# Mutating a minibinder against septicolysin

Target, septicolysin from Carnobacteriaceae (possibly one domain of it): MKLAEALVLRRDTQNKLNNIQETLLANAYIQEGDTLDFSNEELLAEHNEVNKMLSHLITSINKRNHETIIDSLQMTLAEALEKRETLRREHSLYTRIAEAATIQPRYSRNEIKMIRTVNMKEITKKIDILAKEIRELEVSVQQTNWSTDL

Starting binder, 76 residues: MNKFQQILKVFLKMLDDGATAKEALKKALELTDEKAPQLTPEQVLGNKLSLMRIVEYYSDAQEVIEEQGVDVEDFQ

A model of the two together, with the target as the first chain:
């Protein structure tokens, strides 16, 4: 399968694991007279098998990420993913700063005037630059995910 | 070139031609929804997630992302 398909399967496998857990939690304490569609033993056994599948899938994906080189970036797929996370954190920071600084100033508890301490033009410019960098990196990552076999 | 790379090429060309991220994403999602015998439901979903992840940083695309009703989690 393609690496991109394996990533979707990993997500769907995690969702299945979460759904089994939610069912087990709902079944732990029920109204007297209600019945269970599946026994707790059956659900625990299924959770165990799905969890083993997920563990194997995670390990296989991580191994492939380290083995795959993105020629256009001259780095491994794993390195590109770490760079993506670094850029996402920086983009999130500047976006949150811009949001916080956009709130209309009000007087404090002591009626002292509130002031803005950041340059909104520079913050907005940085957000736009980061968005472009993340998009370009994401394109390269997604093209690699679809061209790489697991 | 696989189907996703073809769709992505259309998306990138629309941006280069001055389309908004919203317009480019709508077109790319229409191409992704195009049913083809060689694509599984998982591949269609993976294409949508990949496209939405590429554009999630543009505010003009957020309405279209929300309309899909799919959580754009990092699936890597």
């Amino acid at each position: 399968m393609k690496l991109a398909e394996a990533l979707v399967l990993r997500r769907d496998t995690q969702n299945k694991l979460n759904n089994i857990q939610e069912t087990l939690l709902a079944n732990a304490y029920i109204q007297e007279g209600d019945t269970l569609d599946f026994s707790n033993e059956e659900l625990l056994a299924e959770h165990n098998e799905v969890n083993k599948m997920l563990s194997h899938l995670i390990t296989s994906i991580n191994k492939r990420n380290h083995e795959t080189i993105i020629d256009s970036l001259q780095m491994t797929l794993a390195e590109a993913l770490e760079k993506r996370e670094t850029l996402r954190r920086e983009h999130s920071l500047y976006t949150r700063i811009a949001e916080a600084a956009t709130i209309q100033p009000r007087y404090s508890r002591n009626e002292i005037k509130m002031i803005r301490t950041v340059n909104m033009k520079e913050i907005t410019k940085k957000i736009d630059i980061l968005a472009k960098e993340i998009r370009e990196l994401e394109v390269s990552v997604q093209q690699t995910n679809w061209s790489t076999d697991l | 070139m696989n189907k996703f790379q073809q769709i992505l090429k259309v998306f990138l060309k629309m941006l280069d031609d001055g389309a908004t991220a919203k317009e480019a994403l709508k077109k790319a999602l229409e191409l992704t929804d195009e049913k083809a015998p060689q694509l599984t439901p998982e591949q269609v979903l993976g294409n949508k997630l990949s496209l939405m992840r590429i554009v999630e940083y543009y505010s003009d695309a957020q309405e279209v992302i929300e309309e899909q009703g799919v959580d754009v989690e990092d699936f890597q």

The site is helical. Binder helix 1 lays F4, L8, L12 and L15 along the target's R135 to W146 stretch, helix 3 meets the same stretch and target E5, and the binder's tail reaches target L7 and L81. Nothing here is measured: structures and binding effects alike are computational predictions.

Each round mutates the parent, meaning the best design so far.

## Round 1: Q43E and L49I

Predicted affinity for the Q43E/L49I variant goes up, making it the parent. On helix 3, E43 still packs against target E5 and W146, but trades a hydrogen bond to E5 for a like-charge pairing. Position 49 only grazes target R11 either way. Neither explains the gain, which may come from binder E42 and L45 settling against target V8.

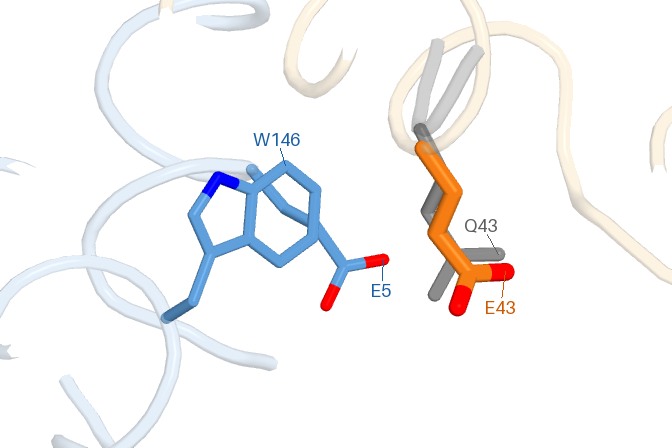
Q43E beside target E5 and W146, with the old side chain gray, the new one orange and target residues blue. Here and below, any dashes link polar atoms that lie close in one sampled model; the text goes by what most predictions agree on, which may be fewer bonds.

## Round 2: F4S, L8T and S50I

Relative to the parent, this trio is predicted to strongly disfavor complex formation, and is dropped. No reliable pose emerges. On helix 1, F4 packs against target Q142 and W146 and L8 against Q143, while S50 on helix 3 hydrogen-bonds to Q142 and W146. Less packing surface, lost hydrogen bonds or both could be responsible.

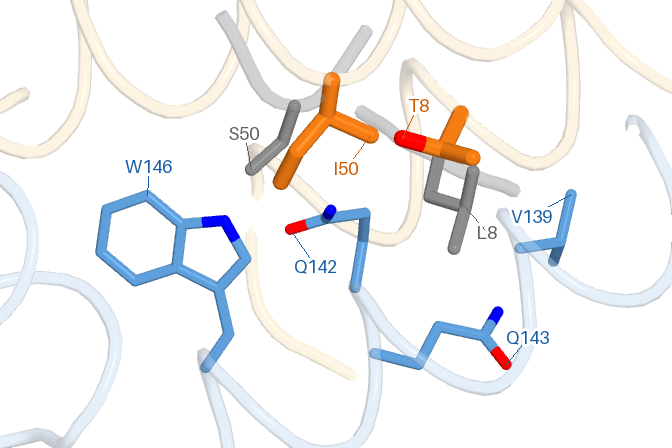
S50I and L8T with target V139, Q142, Q143 and W146.

## Round 3: N47E

For the N47E variant, computed affinity declines sharply, so the parent stands. N47 on helix 3 packs against target W146, whereas the glutamate variant has no convincing pose. A negative charge probably sits poorly against that ring, with target E5 nearby.

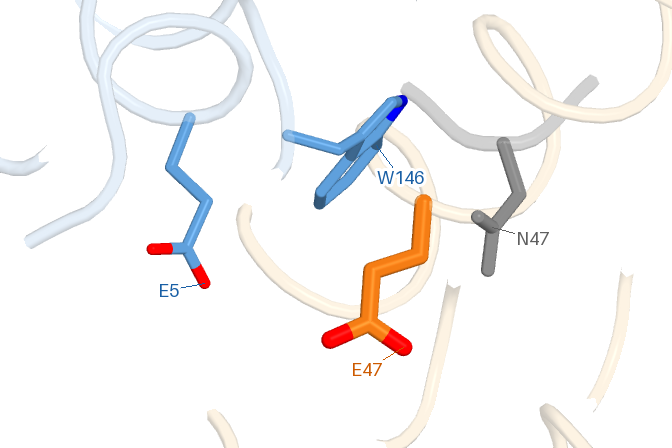
N47E with target E5 and W146.

## Round 4: N2L, L15E and T40R

Predicted affinity for this variant falls steeply, and it is discarded without a dependable pose. Leucine cannot reproduce the side-chain hydrogen bond from loop residue N2 to the target's W146 backbone. L15 on helix 1 packs on target R135, and loop residue T40 brushes E5. Both new charges look complementary on paper, but the combination hides their individual effects.

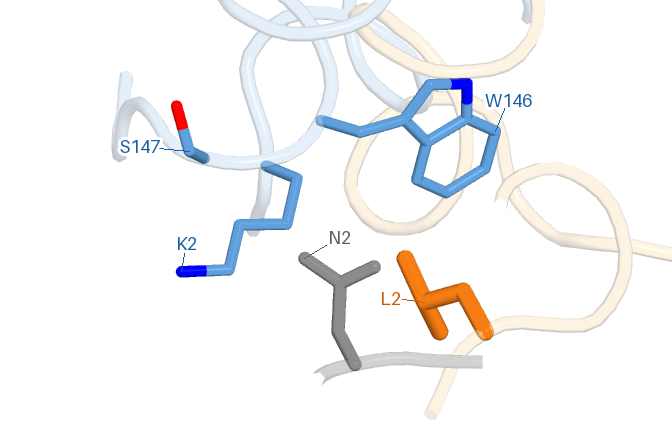
N2L overlaid on the parent's pose, with target K2, W146 and S147.

## Round 5: F4V, E43L and E56L

Against the parent, these mutations are expected to make complex formation much less favorable, and none is kept. The pose is uncertain. Valine shrinks the side chain lying on target Q142 and W146, L43 removes the charge beside E5, and L56 forfeits a loop salt bridge to R88. Any relief near E5 apparently fails to compensate.

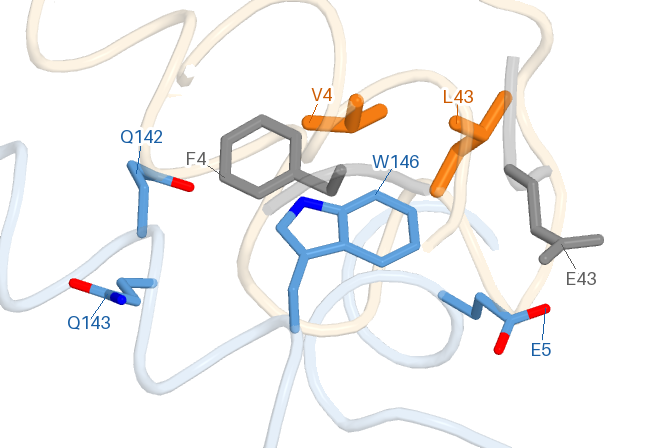
F4V and E43L overlaid on the parent's pose, with target E5, Q142, Q143 and W146.

## Round 6: L45M and F75T

For the L45M/F75T variant, modelled affinity holds about steady, and the parent stays. Methionine preserves the helix 3 packing on target V8. In the tail, F75 packs on target L7 and V8, while threonine merely skims R11. That ring therefore seems dispensable, at least alongside M45.

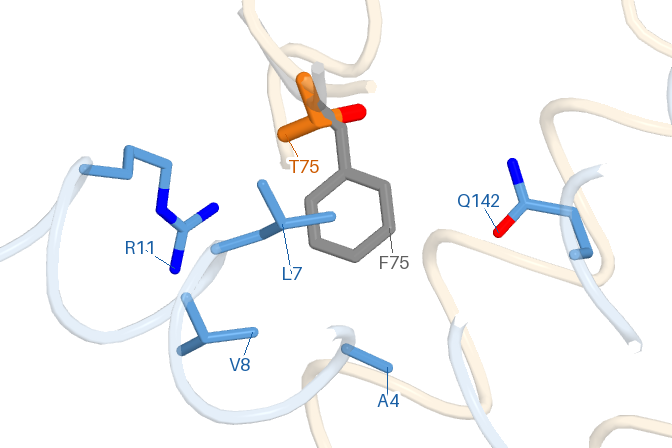
F75T with target A4, L7, V8, R11 and Q142.

## Round 7: Y58D and F75W

Predicted affinity for Y58D/F75W drops a long way, so the pair is set aside. Loop residue Y58 packs on target A131 and R135, and F75 on L7 and V8. Aspartate gives up aromatic surface and tryptophan demands more room, but with no trustworthy pose, neither can be singled out.

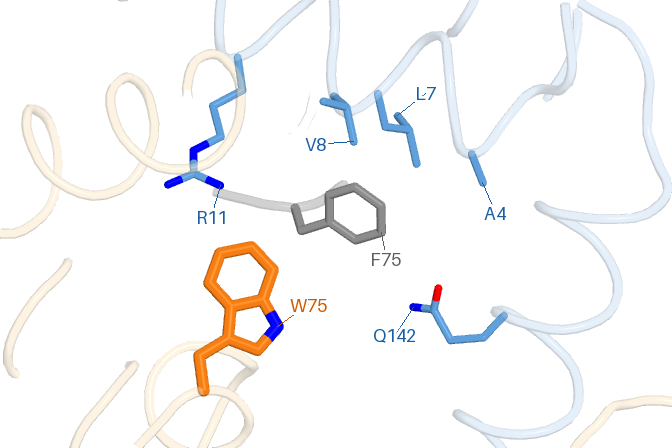
F75W overlaid on the parent's pose, with target A4, L7, V8, R11 and Q142.

## Round 8: L8Y

Relative to the parent, L8Y is predicted to disfavor complex formation and is not kept. Leucine packs on target Q143, but tyrosine moves to V139. Binder L12 loses V139, and L15 and I54 lose R135, which Y57 picks up. The larger ring may be displacing its neighbor on helix 1.

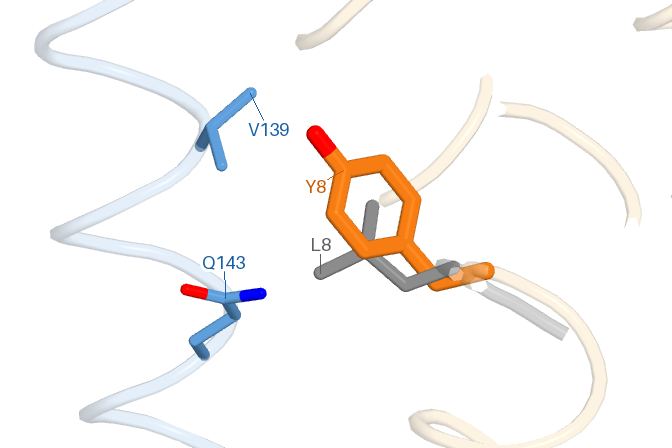
L8Y with target V139 and Q143.

## Round 9: F4M and E42D

For this variant, expected affinity declines heavily, leaving the parent in place. No clear pose is found. Methionine replaces the flat ring against target Q142 and W146. On helix 3, aspartate keeps the charge near target D12 while shortening the side chain that packs on V8. Either could hurt.

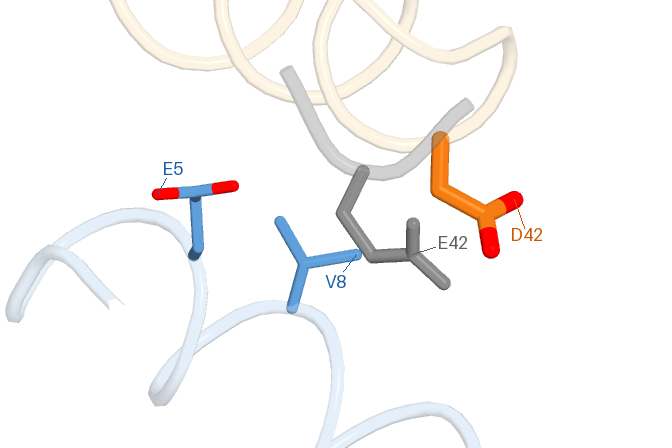
E42D overlaid on the parent's pose, with target E5 and V8.

## Round 10: E43A and D71N

Predicted affinity for E43A/D71N stays about the same, so the parent is retained. Alanine sheds the like charge beside target E5, along with most of the packing on E5 and W146. Loop residue 71 goes from grazing target R11 to a backbone hydrogen bond with it. Gains and losses may cancel, but E43 does not look essential.

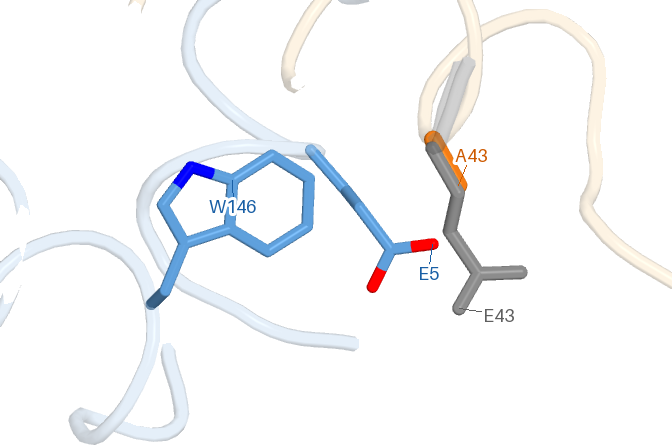
E43A with target E5 and W146.

## Round 11: I49L, S50I and E56D

Compared with the parent, this set is computed to strongly disfavor complex formation, and is rejected with its pose unresolved. I49L restores the starting residue near target R11, and E56D shortens the acid bridging to R88. S50I again removes the hydroxyl bonded to target Q142 and W146, making it a suspect, though it is never tested alone.

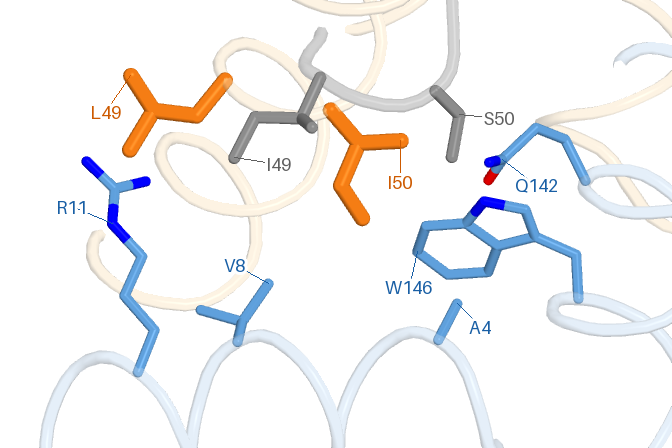
S50I and I49L overlaid on the parent's pose, with target A4, V8, R11, Q142 and W146.

## Round 12: F4I and G46W

For F4I/G46W, predicted affinity declines markedly, and the parent stands. I4 keeps target W146 but loses Q142. G46 on helix 3 hardly meets target V8 and W146, whereas tryptophan packs on both and on A4. Binder E43 loses its packing on E5, so the bulk may be wedging the helix away.

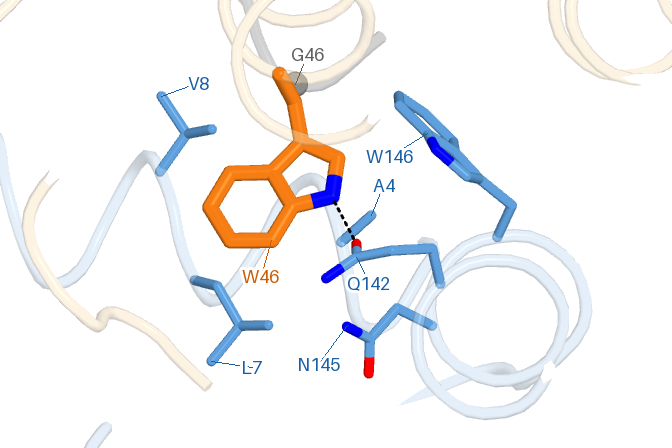
G46W with target A4, L7, V8, Q142, N145 and W146.

## Round 13: G46I

Predicted affinity for G46I goes far down, so glycine stays. Isoleucine fills the gap, touching target A4, E5, V8 and W146, but binder E43 stops packing on both E5 and W146. Bulk here is costly by itself, probably because glycine lets helix 3 approach closely.

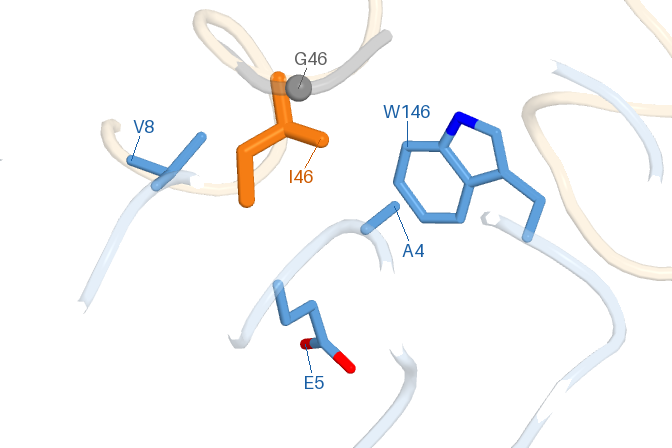
G46I with target A4, E5, V8 and W146.

## Round 14: Q76M

Relative to the parent, Q76M is predicted to heavily disfavor complex formation and is dropped. The C-terminal glutamine packs on target L7 and L81, hydrogen-bonds to N65 and N145, and makes a backbone hydrogen bond with R84. Methionine is similar in size but yields no settled pose, suggesting that the amide anchors the tail.

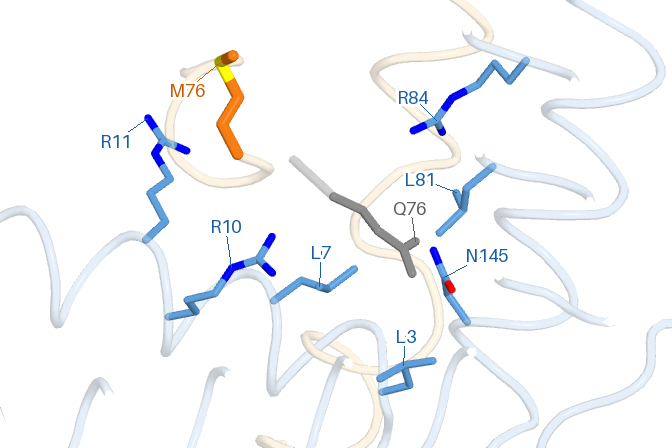
Q76M overlaid on the parent's pose, with target L3, L7, R10, R11, L81, R84 and N145.

## Round 15: L45N and R53H

For this variant, computed affinity declines steeply, and the parent carries on. Asparagine puts a polar group where L45 packs on target V8. Histidine replaces the helix 3 arginine that packs on and salt-bridges to target E138, close to R84 and R88. Without a credible pose, the cause stays open.

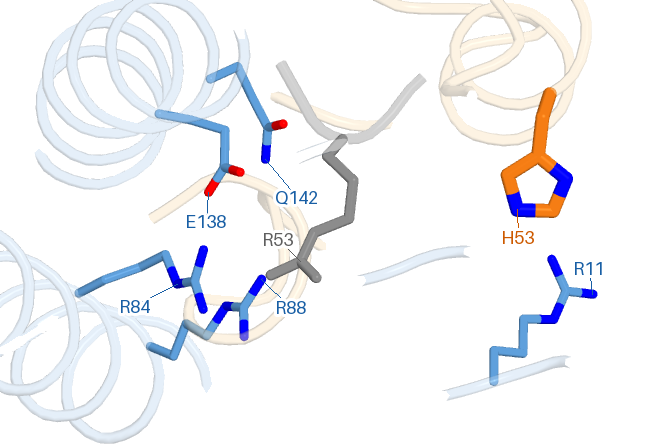
R53H overlaid on the parent's pose, with target R11, R84, R88, E138 and Q142.

## Round 16: E42T

Predicted affinity for E42T goes up, and it becomes the parent. Threonine keeps the packing on target V8, adds E5 and removes the like charge near D12. A neutral side chain plausibly suits this acidic neighborhood better. Elsewhere, binder L15 and I54 lose target R135, while Y57 gains a backbone hydrogen bond to it.

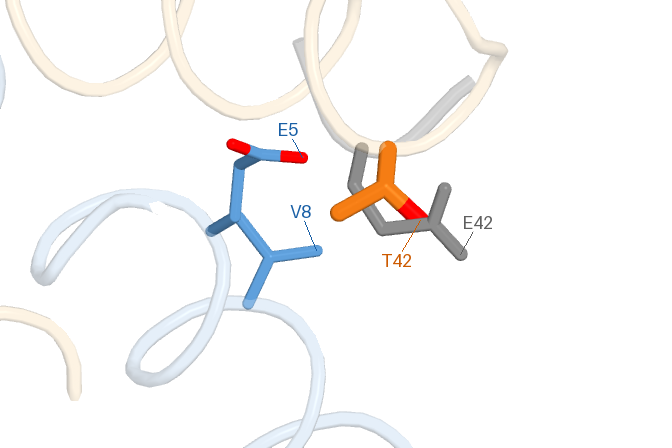
E42T with target E5 and V8.

## Round 17: M14L, N47M and Y58D

Relative to the parent, this trio is predicted to favor complex formation and is carried forward. Position 14 on helix 1 has no stable target contact before or after. M47 packs on target W146 as asparagine did, but with a nonpolar side chain. D58 swaps packing on target R135 for a salt bridge, while L15 regains R135 and Y57 loses its hydrogen bond there.

The credit cannot be divided. Still, Y58D is tolerated here, which points to F75W or the different background in round 7.

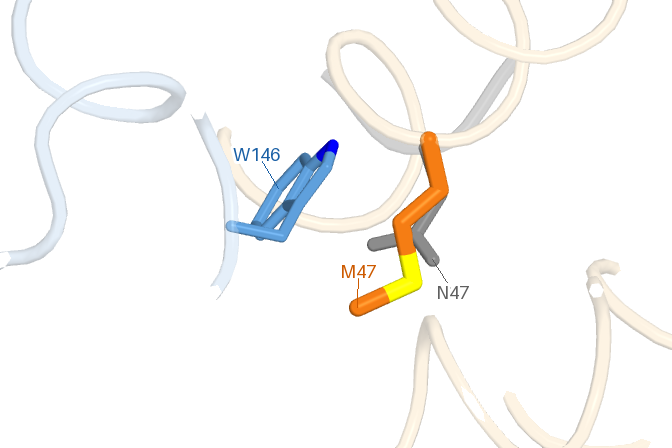
N47M with target W146.

## Round 18: L45G and R53L

For L45G/R53L, predicted affinity holds roughly steady, so the parent remains. L45 by now only brushes target V8 and R11, and glycine makes no lasting contact. L53 keeps the packing on target E138, giving up both the salt bridge and the like charge near R84 and R88. Those effects may offset each other, so a lost salt bridge alone is a doubtful explanation for round 15.

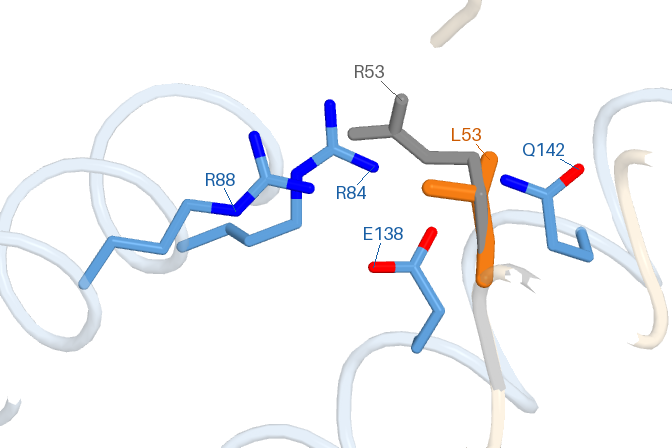
R53L with target R84, R88, E138 and Q142.

## What the target wants

The best design is the round 17 variant: MNKFQQILKVFLKLLDDGATAKEALKKALELTDEKAPQLTPTEVLGMKISLMRIVEYDSDAQEVIEEQGVDVEDFQ

It carries M14L, E42T, Q43E, N47M, L49I and Y58D, with a confidently modelled interface and much better predicted binding than the start.

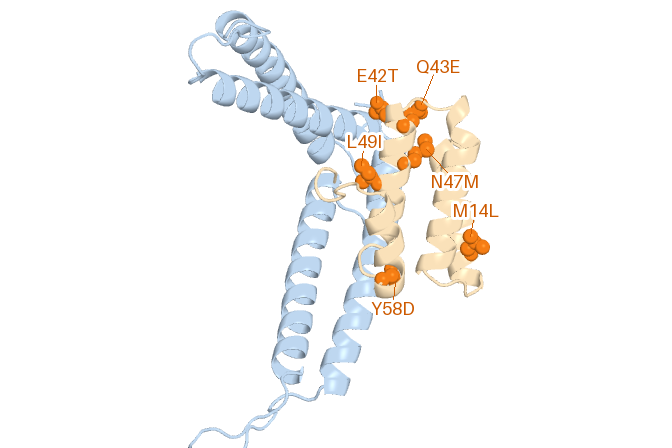
The final complex, with the target pale blue, the binder pale orange and side chains that differ from the start as orange spheres.

The predictions favor a close fit around target Q142 and W146, using binder F4 for aromatic packing, S50 for hydrogen bonds and an uncharged residue such as M47. Support for F4 and S50 comes only from combined mutations. Binder L8, L12, L15 and I54 extend the nonpolar packing along the same target helix.

Single mutations give the clearest guidance: glycine at binder 46, leucine at 8, neutral threonine at 42 and glutamine at 76 for target N65 and N145. The best design also pairs binder E56 and D58 with target R88 and R135. Binder positions 43, 45, 53 and 75 accept some substitutions in combination.

The predictions argue against bulk at binder 46, tyrosine at 8, glutamate at 47 and losing the amide at 76. Filling a gap is not expected to help if it costs the neighbors their packing.